Biochemist: A phenylalanine on one of the target's loops is surrounded by side chains from two helices of the starting minibinder. The target is an EB domain-containing protein from Bursaphelenchus.

Its sequence: MQKLLLLYSAFLCRVWSVWYINQPVQTIIKENCLYECDTTIDCPNGLSCFQASQNSKGCCLNILKPNQTGCFLDEQCTRACSTSYCKKNDDTIGRCACRPGFNFLFGKCWKDCPYFASRKVQMDAVDEDETQCLLNSNDLDFELIGSNRWRRSLEYC

The starting binder: NKKEKKIRKFIRNIMKLYAQNPEATGELLREIIEDEDAEPEMKEAARLLADLFEAIDQDDPAAAERAFDNIFKFLEKLAKQ

A model of the two together, with the target as the first chain:
């Protein structure tokens, strides 16, 4: 009985995911919005107000960092990191990914990889425009790492 | 120097872990810092890494640069022993 309930719950979660794939973003937001809002003050703790248009009621949704799943809107990603977006690979619910030209590392989107890492296609990416900074296999060499080489402007979010 | 090589390997491995699972890595670093039996140099490396990751997480590039500089300074100090 417990195993059957767990399997049934996992099955229901997958059915929900498939159901959302084929709906327009605005419709999904309206049908899934538990709390409408005019401003973030109207939202429960941990949620922020997102508006589909300037003249519509907003919806309380979470802000998501790079690589976190559960976004419906790009703004859920860009409020944490302006160089991220909600990537939906045929799903209605997406994952915050770094925009093309930016590289995922340490939960952030980096314009350039640090000197100890190299740009690579992200492991689970559906396409080649999703890249990460993969740490080099060599040990850190203090002489090669020297503080002056790190003085490139750090640009990440 | 064997100690410096050990610490450099530790730092590299923690950075790899943090790239994959930041929350679990943060907990690991906290455990090392609070372990009274851990080597002093290992605890200092863990504190420096925790400072770096906090600076990155808080979107404070100046603090992140200082945290990297502190790591390099620490490794240089170990290399001179």
């Amino acid at each position: 009985m417990q195993k059957l309930l767990l399997l049934y719950s996992a099955f229901l979660c997958r059915v929900w995911s498939v159901w959302y794939i084929n709906q327009p973003v605005q419709t999904i937001i309206k049908e899934n919005c538990l709390y409408e809002c005019d401003t973030t003050i109207d939202c429960p703790n941990g949620l922020s107000c997102f508006q589909a248009s300037q003249n519509s009621k907003g919806c309380c949704l979470n802000i998501l960092k790079p690589n976190q799943t559960g976004c419906f809107l790009d703004e859920q990603c860009t409020r944490a990191c302006s160089t991220s977006y909600c990537k939906k690979n045929d799903d209605t619910i997406g994952r915050c990914a770094c925009r093309p030209g930016f590289n995922f590392l340490f939960g952030k989107c980096w314009k350039d990889c640090p000197y100890f890492a190299s740009r690579k296609v992200q492991m689970d990416a559906v396409d080649e425009d999703e890249t990460q900074c993969l740490l080099n296999s060599n040990d850190l060499d203090f002489e090669l790492i020297g503080s002056n080489r790190w003085r490139r402007s750090l640009e990440y979010c | 120097n064997k100690k410096e090589k050990k610490i450099r390997k530790f730092i590299r491995n923690i950075m790899k872990l943090y790239a994959q699972n930041p929350e679990a890595t943060g907990e690991l670093l906290r455990e090392i810092i609070e372990d009274e039996d851990a080597e002093p140099e290992m605890k200092e490396a863990a504190r420096l890494l925790a400072d770096l990751f906090e600076a990155i997480d808080q979107d404070d590039p100046a603090a992140a640069e200082r945290a990297f500089d502190n790591i390099f300074k620490f490794l240089e100090k170990l290399a001179k022993q």

Structural biologist: That is Phe106, and every residue we number above 100 is likewise the target's; the rest are the binder's. All the structures and binding effects are a model's predictions, presumably reasonable but not measured. Each round is compared with the parent, the best design so far.

Biochemist: The first round pairs A19V with K73V. Ala19 rests against Phe106, while Lys73 has no lasting contact. What happens?

Structural biologist: The pair ranks worse. The model cannot place this binder with confidence, so there are no contacts to interpret, and neither mutation can be singled out.

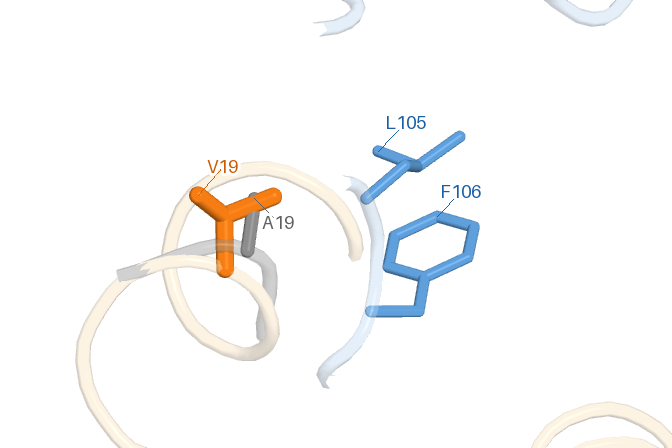
A19V near the target's Leu105 and Phe106, with the old side chain gray, the new one orange and target residues blue. Here and below, any dashes link polar atoms that lie close in one sampled model; some don't hold up in repeat predictions, and the text doesn't count them.

Biochemist: What about L52M? Leu52, in helix 3, has no stable partner on the target.

Structural biologist: It is predicted to bind more tightly and becomes the parent. Met52 finds no stable partner either, though Glu65 gains a hydrogen bond to the Leu154 backbone. Any benefit seems indirect, perhaps through how the helices settle.

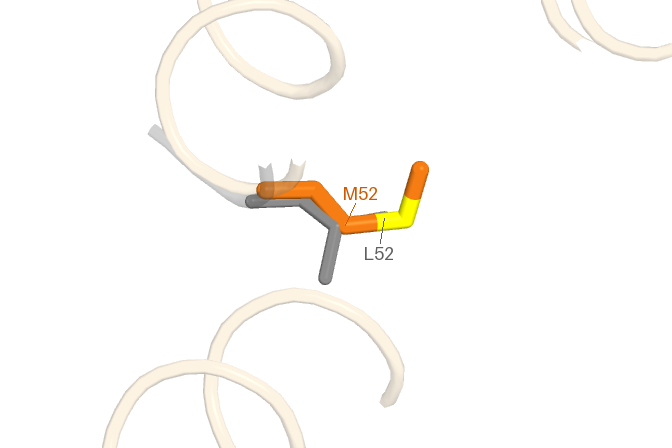
L52M, with no target residue close enough to draw.

Biochemist: Next, D60E with F68Y. Asp60 makes a backbone hydrogen bond to Tyr156, and Phe68 lies against Phe116 and Leu154.

Structural biologist: Computed binding goes down sharply. Glu60 only grazes Tyr156. Tyr68 keeps Phe116 but trades Leu154 for Tyr115, Phe142 and Arg149, and Glu65 loses its hydrogen bond. The added hydroxyl may suit this greasy patch poorly, but the loop mutation could equally be responsible.

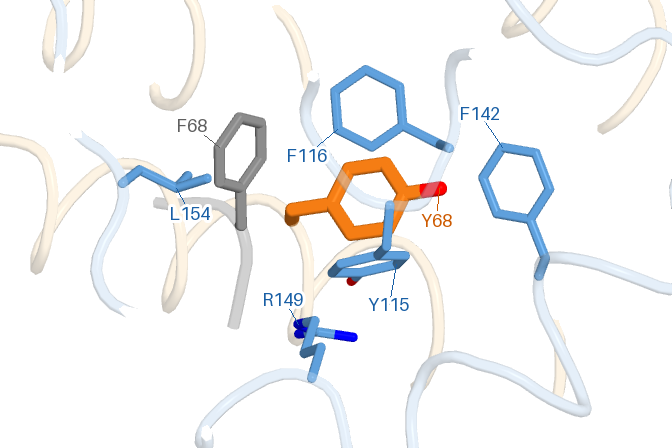
F68Y with the target's Tyr115, Phe116, Phe142, Arg149 and Leu154.

Biochemist: And E65D, shortening the glutamate that touches Leu154 and bonds to its backbone?

Structural biologist: The ranking hardly moves, so the parent stays. Asp65 just brushes Leu154, suggesting that the hydrogen bond contributes little.

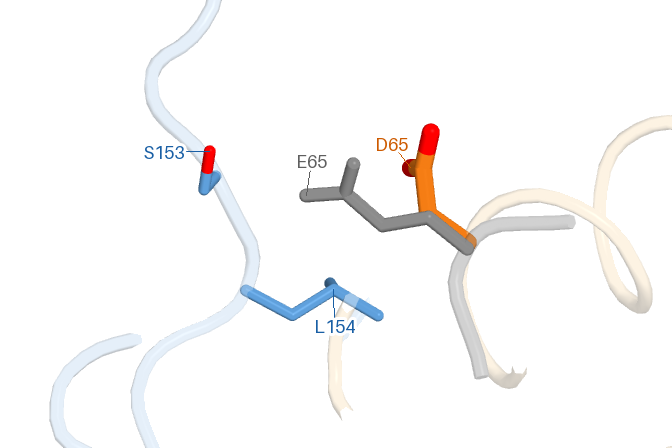
E65D beside the target's Ser153 and Leu154.

Biochemist: Now M15L with F68M. Met15 contacts Phe106, Phe116 and Leu135; Phe68 still lies on Phe116 and Leu154.

Structural biologist: The calculation favors the pair, and both carry forward. Each keeps its old partners, with Leu15 adding Phe142 and Met68 adding Tyr115. Flexible methionine may fit among the aromatic rings better than rigid phenylalanine, though the gain could come from either mutation.

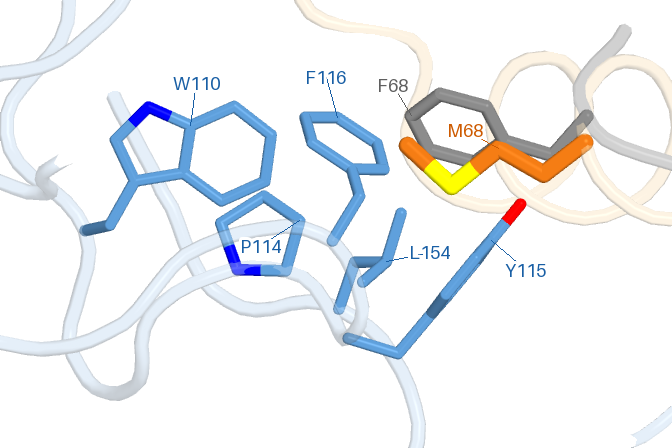
F68M among the target's Trp110, Pro114, Tyr115, Phe116 and Leu154.

Biochemist: Arg8, in helix 1, now leans on Phe142. How does R8L fare?

Structural biologist: Computed binding is about level, and the parent stands. Leu8 touches Leu140 and Phe142, so a hydrocarbon side chain apparently serves as well as arginine's long stem.

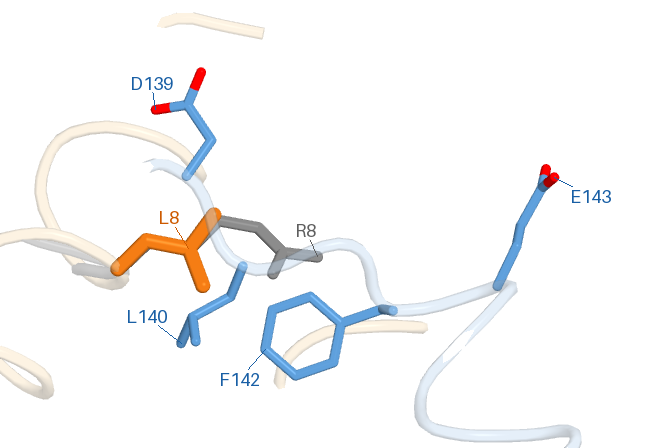
R8L near the target's Asp139, Leu140, Phe142 and Glu143.

Biochemist: What does A19I do to the small residue against Phe106?

Structural biologist: It ranks about the same and is not kept. Ile19 also reaches Leu105 and Leu135, and Arg12 settles against Ser137, without evident profit. A branched side chain can fit here, which cautions against blaming Val19 alone in the first round.

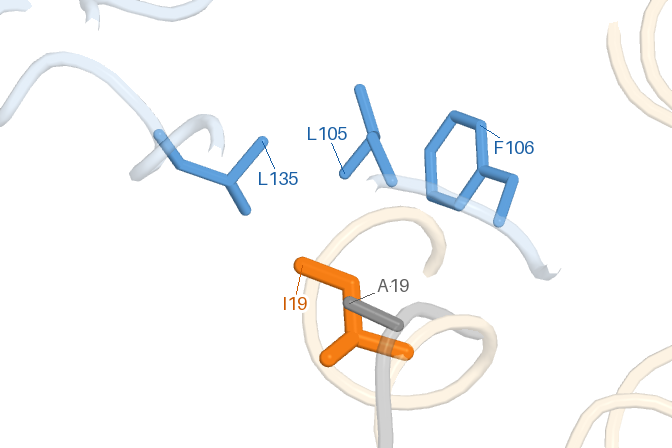
A19I with the target's Leu105, Phe106 and Leu135.

Biochemist: Arg12 forms a salt bridge with Asp139. What comes of R12I?

Structural biologist: The calculation is indifferent, leaving the parent in place. Ile12 lies against Asn138 and Leu140, and that packing may offset the lost charge pair.

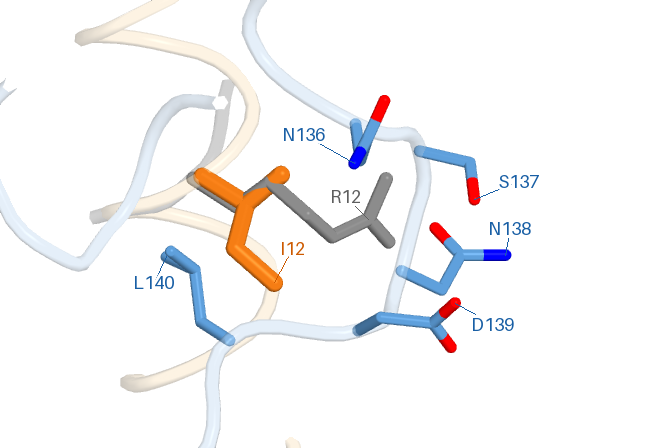
R12I along the target's Asn136 to Leu140.

Biochemist: And R12T, putting a small polar residue in place of that bridging arginine?

Structural biologist: Again a tie, and Arg12 stays. Thr12 simply touches Asp139. With two different replacements tolerated, the salt bridge looks dispensable, perhaps because water competes for both charges.

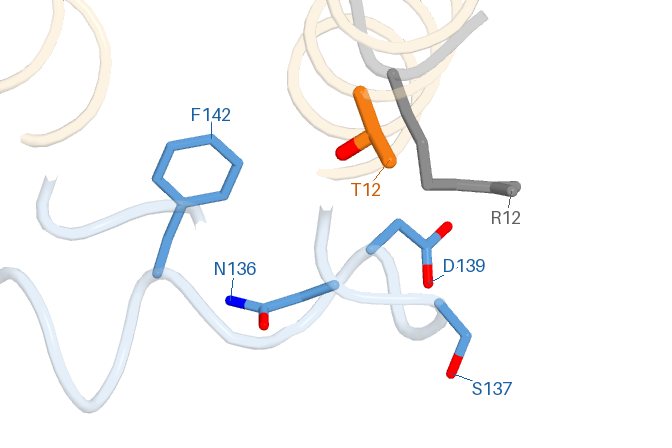
R12T near the target's Asn136, Ser137, Asp139 and Phe142.

Biochemist: Then R8K with E65D. Arg8 rests on Phe142; Glu65 touches Ser153 and Leu154 and bonds to the latter's backbone.

Structural biologist: Predicted binding is essentially unchanged, so neither is adopted. Lys8 pairs with Glu143, and Asp65 still touches Leu154. Arg12 picks up Ser137, while Met68 gains Trp110 and a backbone hydrogen bond to Tyr115. More contacts evidently need not mean a better ranking.

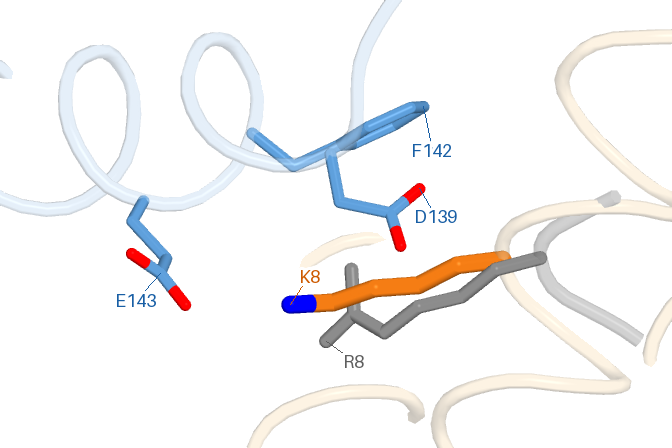
R8K beside the target's Asp139, Phe142 and Glu143.

Biochemist: L15I swaps isomers at a residue touching Phe106, Phe116, Leu135 and Phe142. Does that register?

Structural biologist: It is predicted to bind more weakly, so Leu15 remains. Ile15 loses Phe142 and keeps the others. Isoleucine branches right beside the backbone, so its shape probably fills this space less well.

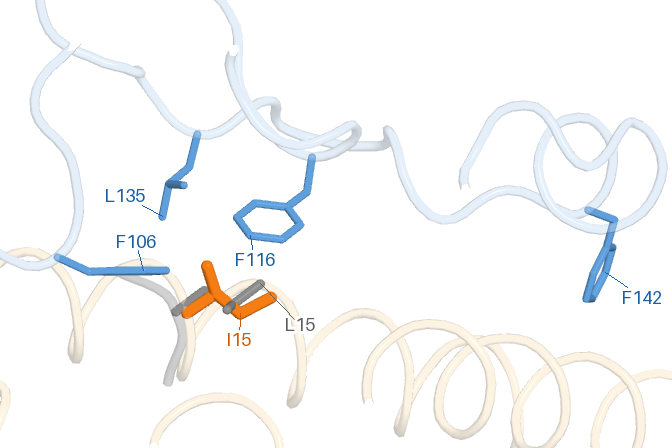
L15I among the target's Phe106, Phe116, Leu135 and Phe142.

Biochemist: Tyr18 also lies against Phe106. What about Y18V?

Structural biologist: The calculation strongly disfavors it. Val18 still touches Phe106, so the partner alone doesn't explain the drop. Valine presumably covers much less of the ring than tyrosine does, and it is also a poorer helix former.

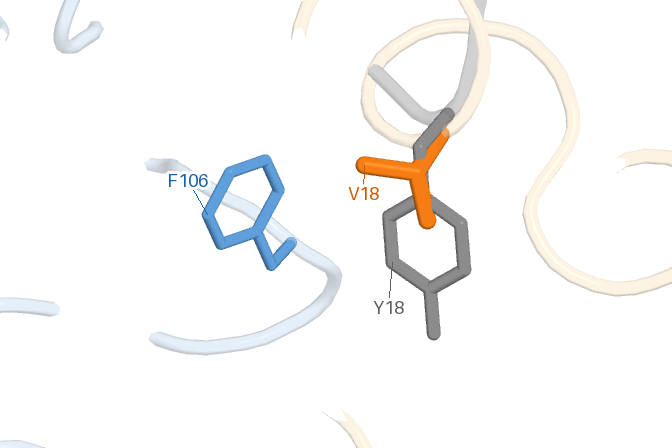
Y18V next to the target's Phe106.

Biochemist: Phe53 meets Phe106 from helix 3. How does F53A do?

Structural biologist: Computed binding goes down. Ala53 holds no contact, Leu15 loses Phe106, and Glu65 loses its bond to Leu154. The ring probably both grips Phe106 and positions its neighbors.

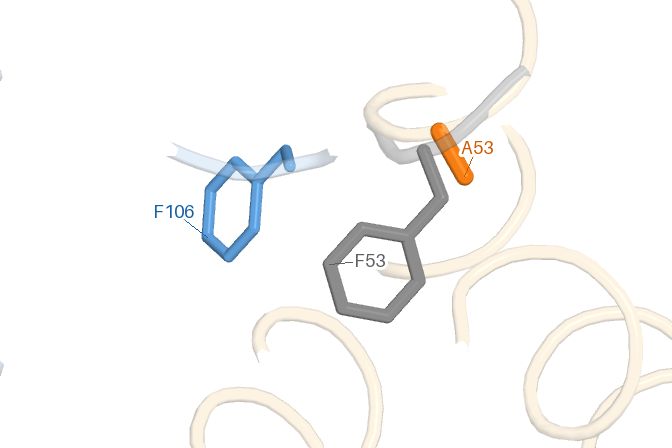
F53A with the target's Phe106.

Biochemist: Next is I56F with F72H. Ile56 touches Phe106, Lys108, Trp110 and Tyr156, with a backbone hydrogen bond to Tyr156. Phe72 contacts Tyr115, Phe142 and Ile145.

Structural biologist: Together they rank worse. Phe56 keeps the aromatic partners, but its backbone bond moves to Lys108, and Asp60 loses its own to Tyr156. His72 touches only Trp150. Crowding at 56 or lost hydrophobic packing at 72 could each account for it.

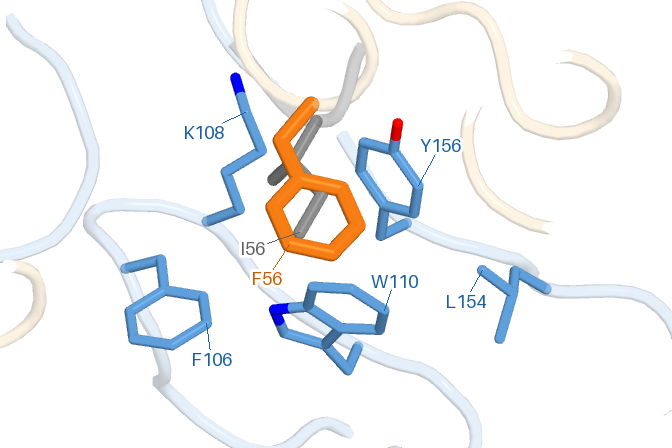
I56F amid the target's Phe106, Lys108, Trp110, Leu154 and Tyr156.

Biochemist: Ala64, in helix 4, only skims Leu154 and Tyr156. What does A64R do?

Structural biologist: It is predicted to bind far more weakly, and no reliable arrangement of the complex emerges. My inference is that alanine lets the helix approach closely, leaving no room for a long, charged side chain.

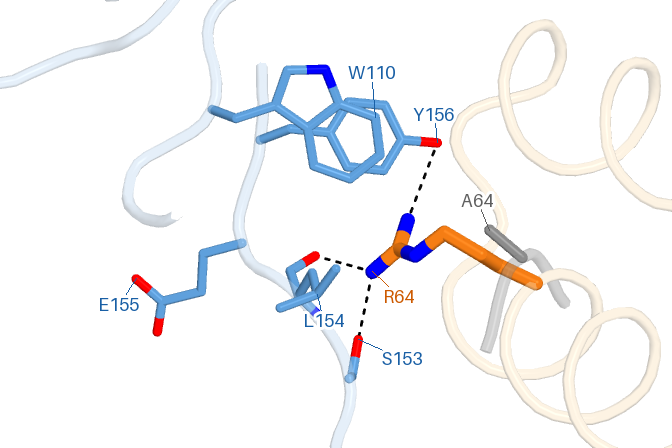
A64R near the target's Trp110, Ser153, Leu154, Glu155 and Tyr156.

Biochemist: And E65T with F72Y? Glu65 has its hold on Ser153 and Leu154, and Phe72 sits on Tyr115, Phe142 and Ile145.

Structural biologist: They rank level with the parent, which stays. Thr65 makes only glancing contact with Trp150 and Leu154, and Tyr72 retains just Phe142. Both positions seem to allow some latitude, unless opposing effects cancel.

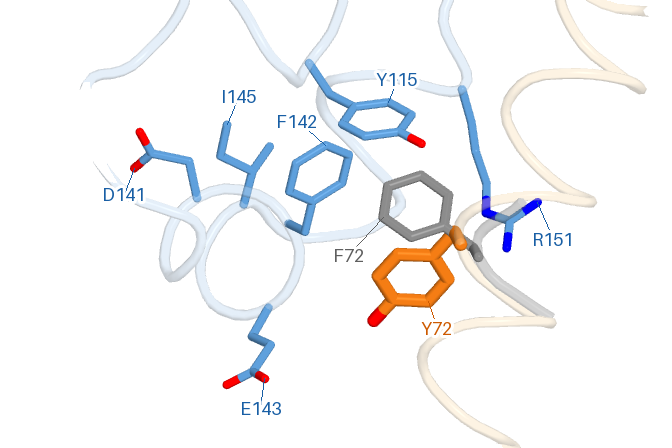
F72Y with the target's Tyr115, Phe142, Ile145 and Arg151.

Biochemist: Pro61, at the start of helix 4, contacts Leu154 and Tyr156. What about P61L?

Structural biologist: Computed binding holds steady, and the mutation is set aside. Leu61 keeps only Tyr156, Asp60 loses its hydrogen bond, and Arg12 gains bonds to the Ser137 and Asn138 backbones. Proline's rigidity appears unnecessary.

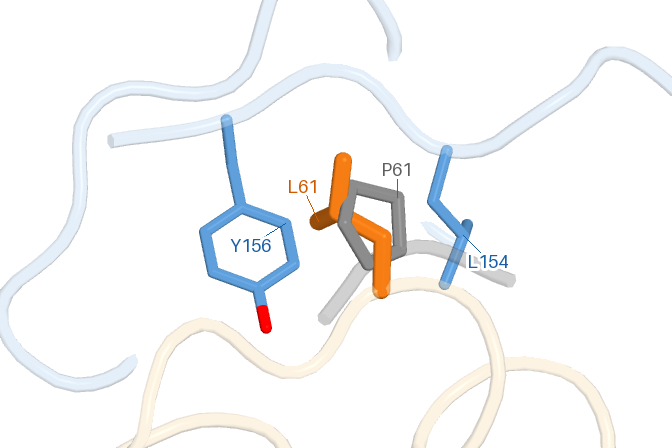
P61L beside the target's Leu154 and Tyr156.

Biochemist: Ile11 touches Phe142. How does I11L compare?

Structural biologist: It ranks much the same, so Ile11 stays. Leu11 merely brushes Leu140, suggesting that this contact with Phe142 is peripheral.

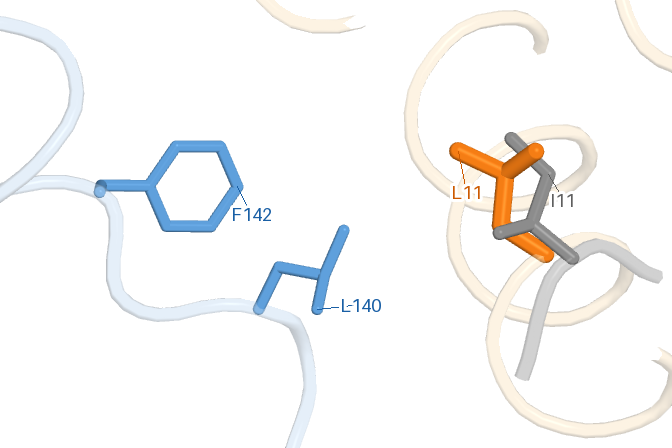
I11L near the target's Leu140 and Phe142.

Biochemist: And P61H, for the proline against Leu154 and Tyr156?

Structural biologist: It is predicted to bind more tightly and becomes the parent. His61 lies against Tyr156 and hydrogen bonds to its backbone. Asp60 loses its bond, Arg12 engages Ser137, and Met68 gains Trp110. Leucine caused similar shifts at Asp60 and Arg12 without benefit, so histidine's ability to both pack and hydrogen bond is the likelier reason.

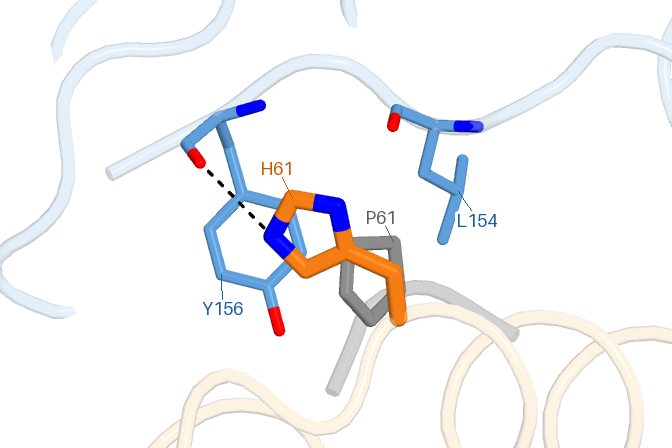
P61H beside the target's Leu154 and Tyr156.

Biochemist: Which design comes out best overall?

Structural biologist: That one, carrying M15L, L52M, P61H and F68M. It ranks far better than the start, with a confidently predicted interface in which Met52 now reaches Phe116.

Its sequence: NKKEKKIRKFIRNILKLYAQNPEATGELLREIIEDEDAEPEMKEAARLLADMFEAIDQDDHAAAERAMDNIFKFLEKLAKQ

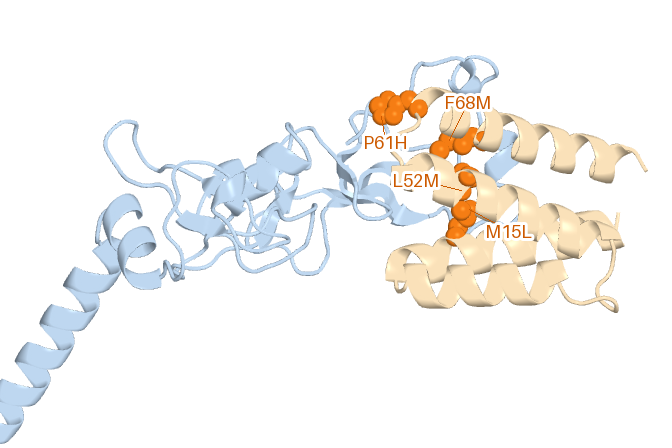
The final complex, with the target pale blue, the binder pale orange and the side chains that differ from the start as orange spheres.

Biochemist: So what does this target want from a binder?

Structural biologist: The predictions chiefly favor well-fitted hydrophobic cover. Around Phe106, they prefer large aromatic rings at 18 and 53, and leucine over isoleucine at 15, which also meets Phe116 and Leu135. Ile56 spans Lys108, Trp110 and Tyr156, while Met68 lies among Trp110, Tyr115, Phe116 and Leu154, although both were only tested alongside other mutations. Methionine is favored at 52, and at 61 a histidine that can pack against Tyr156 and bond to its backbone.

Positions 8, 11, 12 and 65 tolerate the replacements tried, and the salt bridges probed there appear to add little. The calculations argue against shrinking the aromatics around Phe106 or putting a bulky, charged residue at 64, and against the pairs A19V with K73V, D60E with F68Y, and I56F with F72H.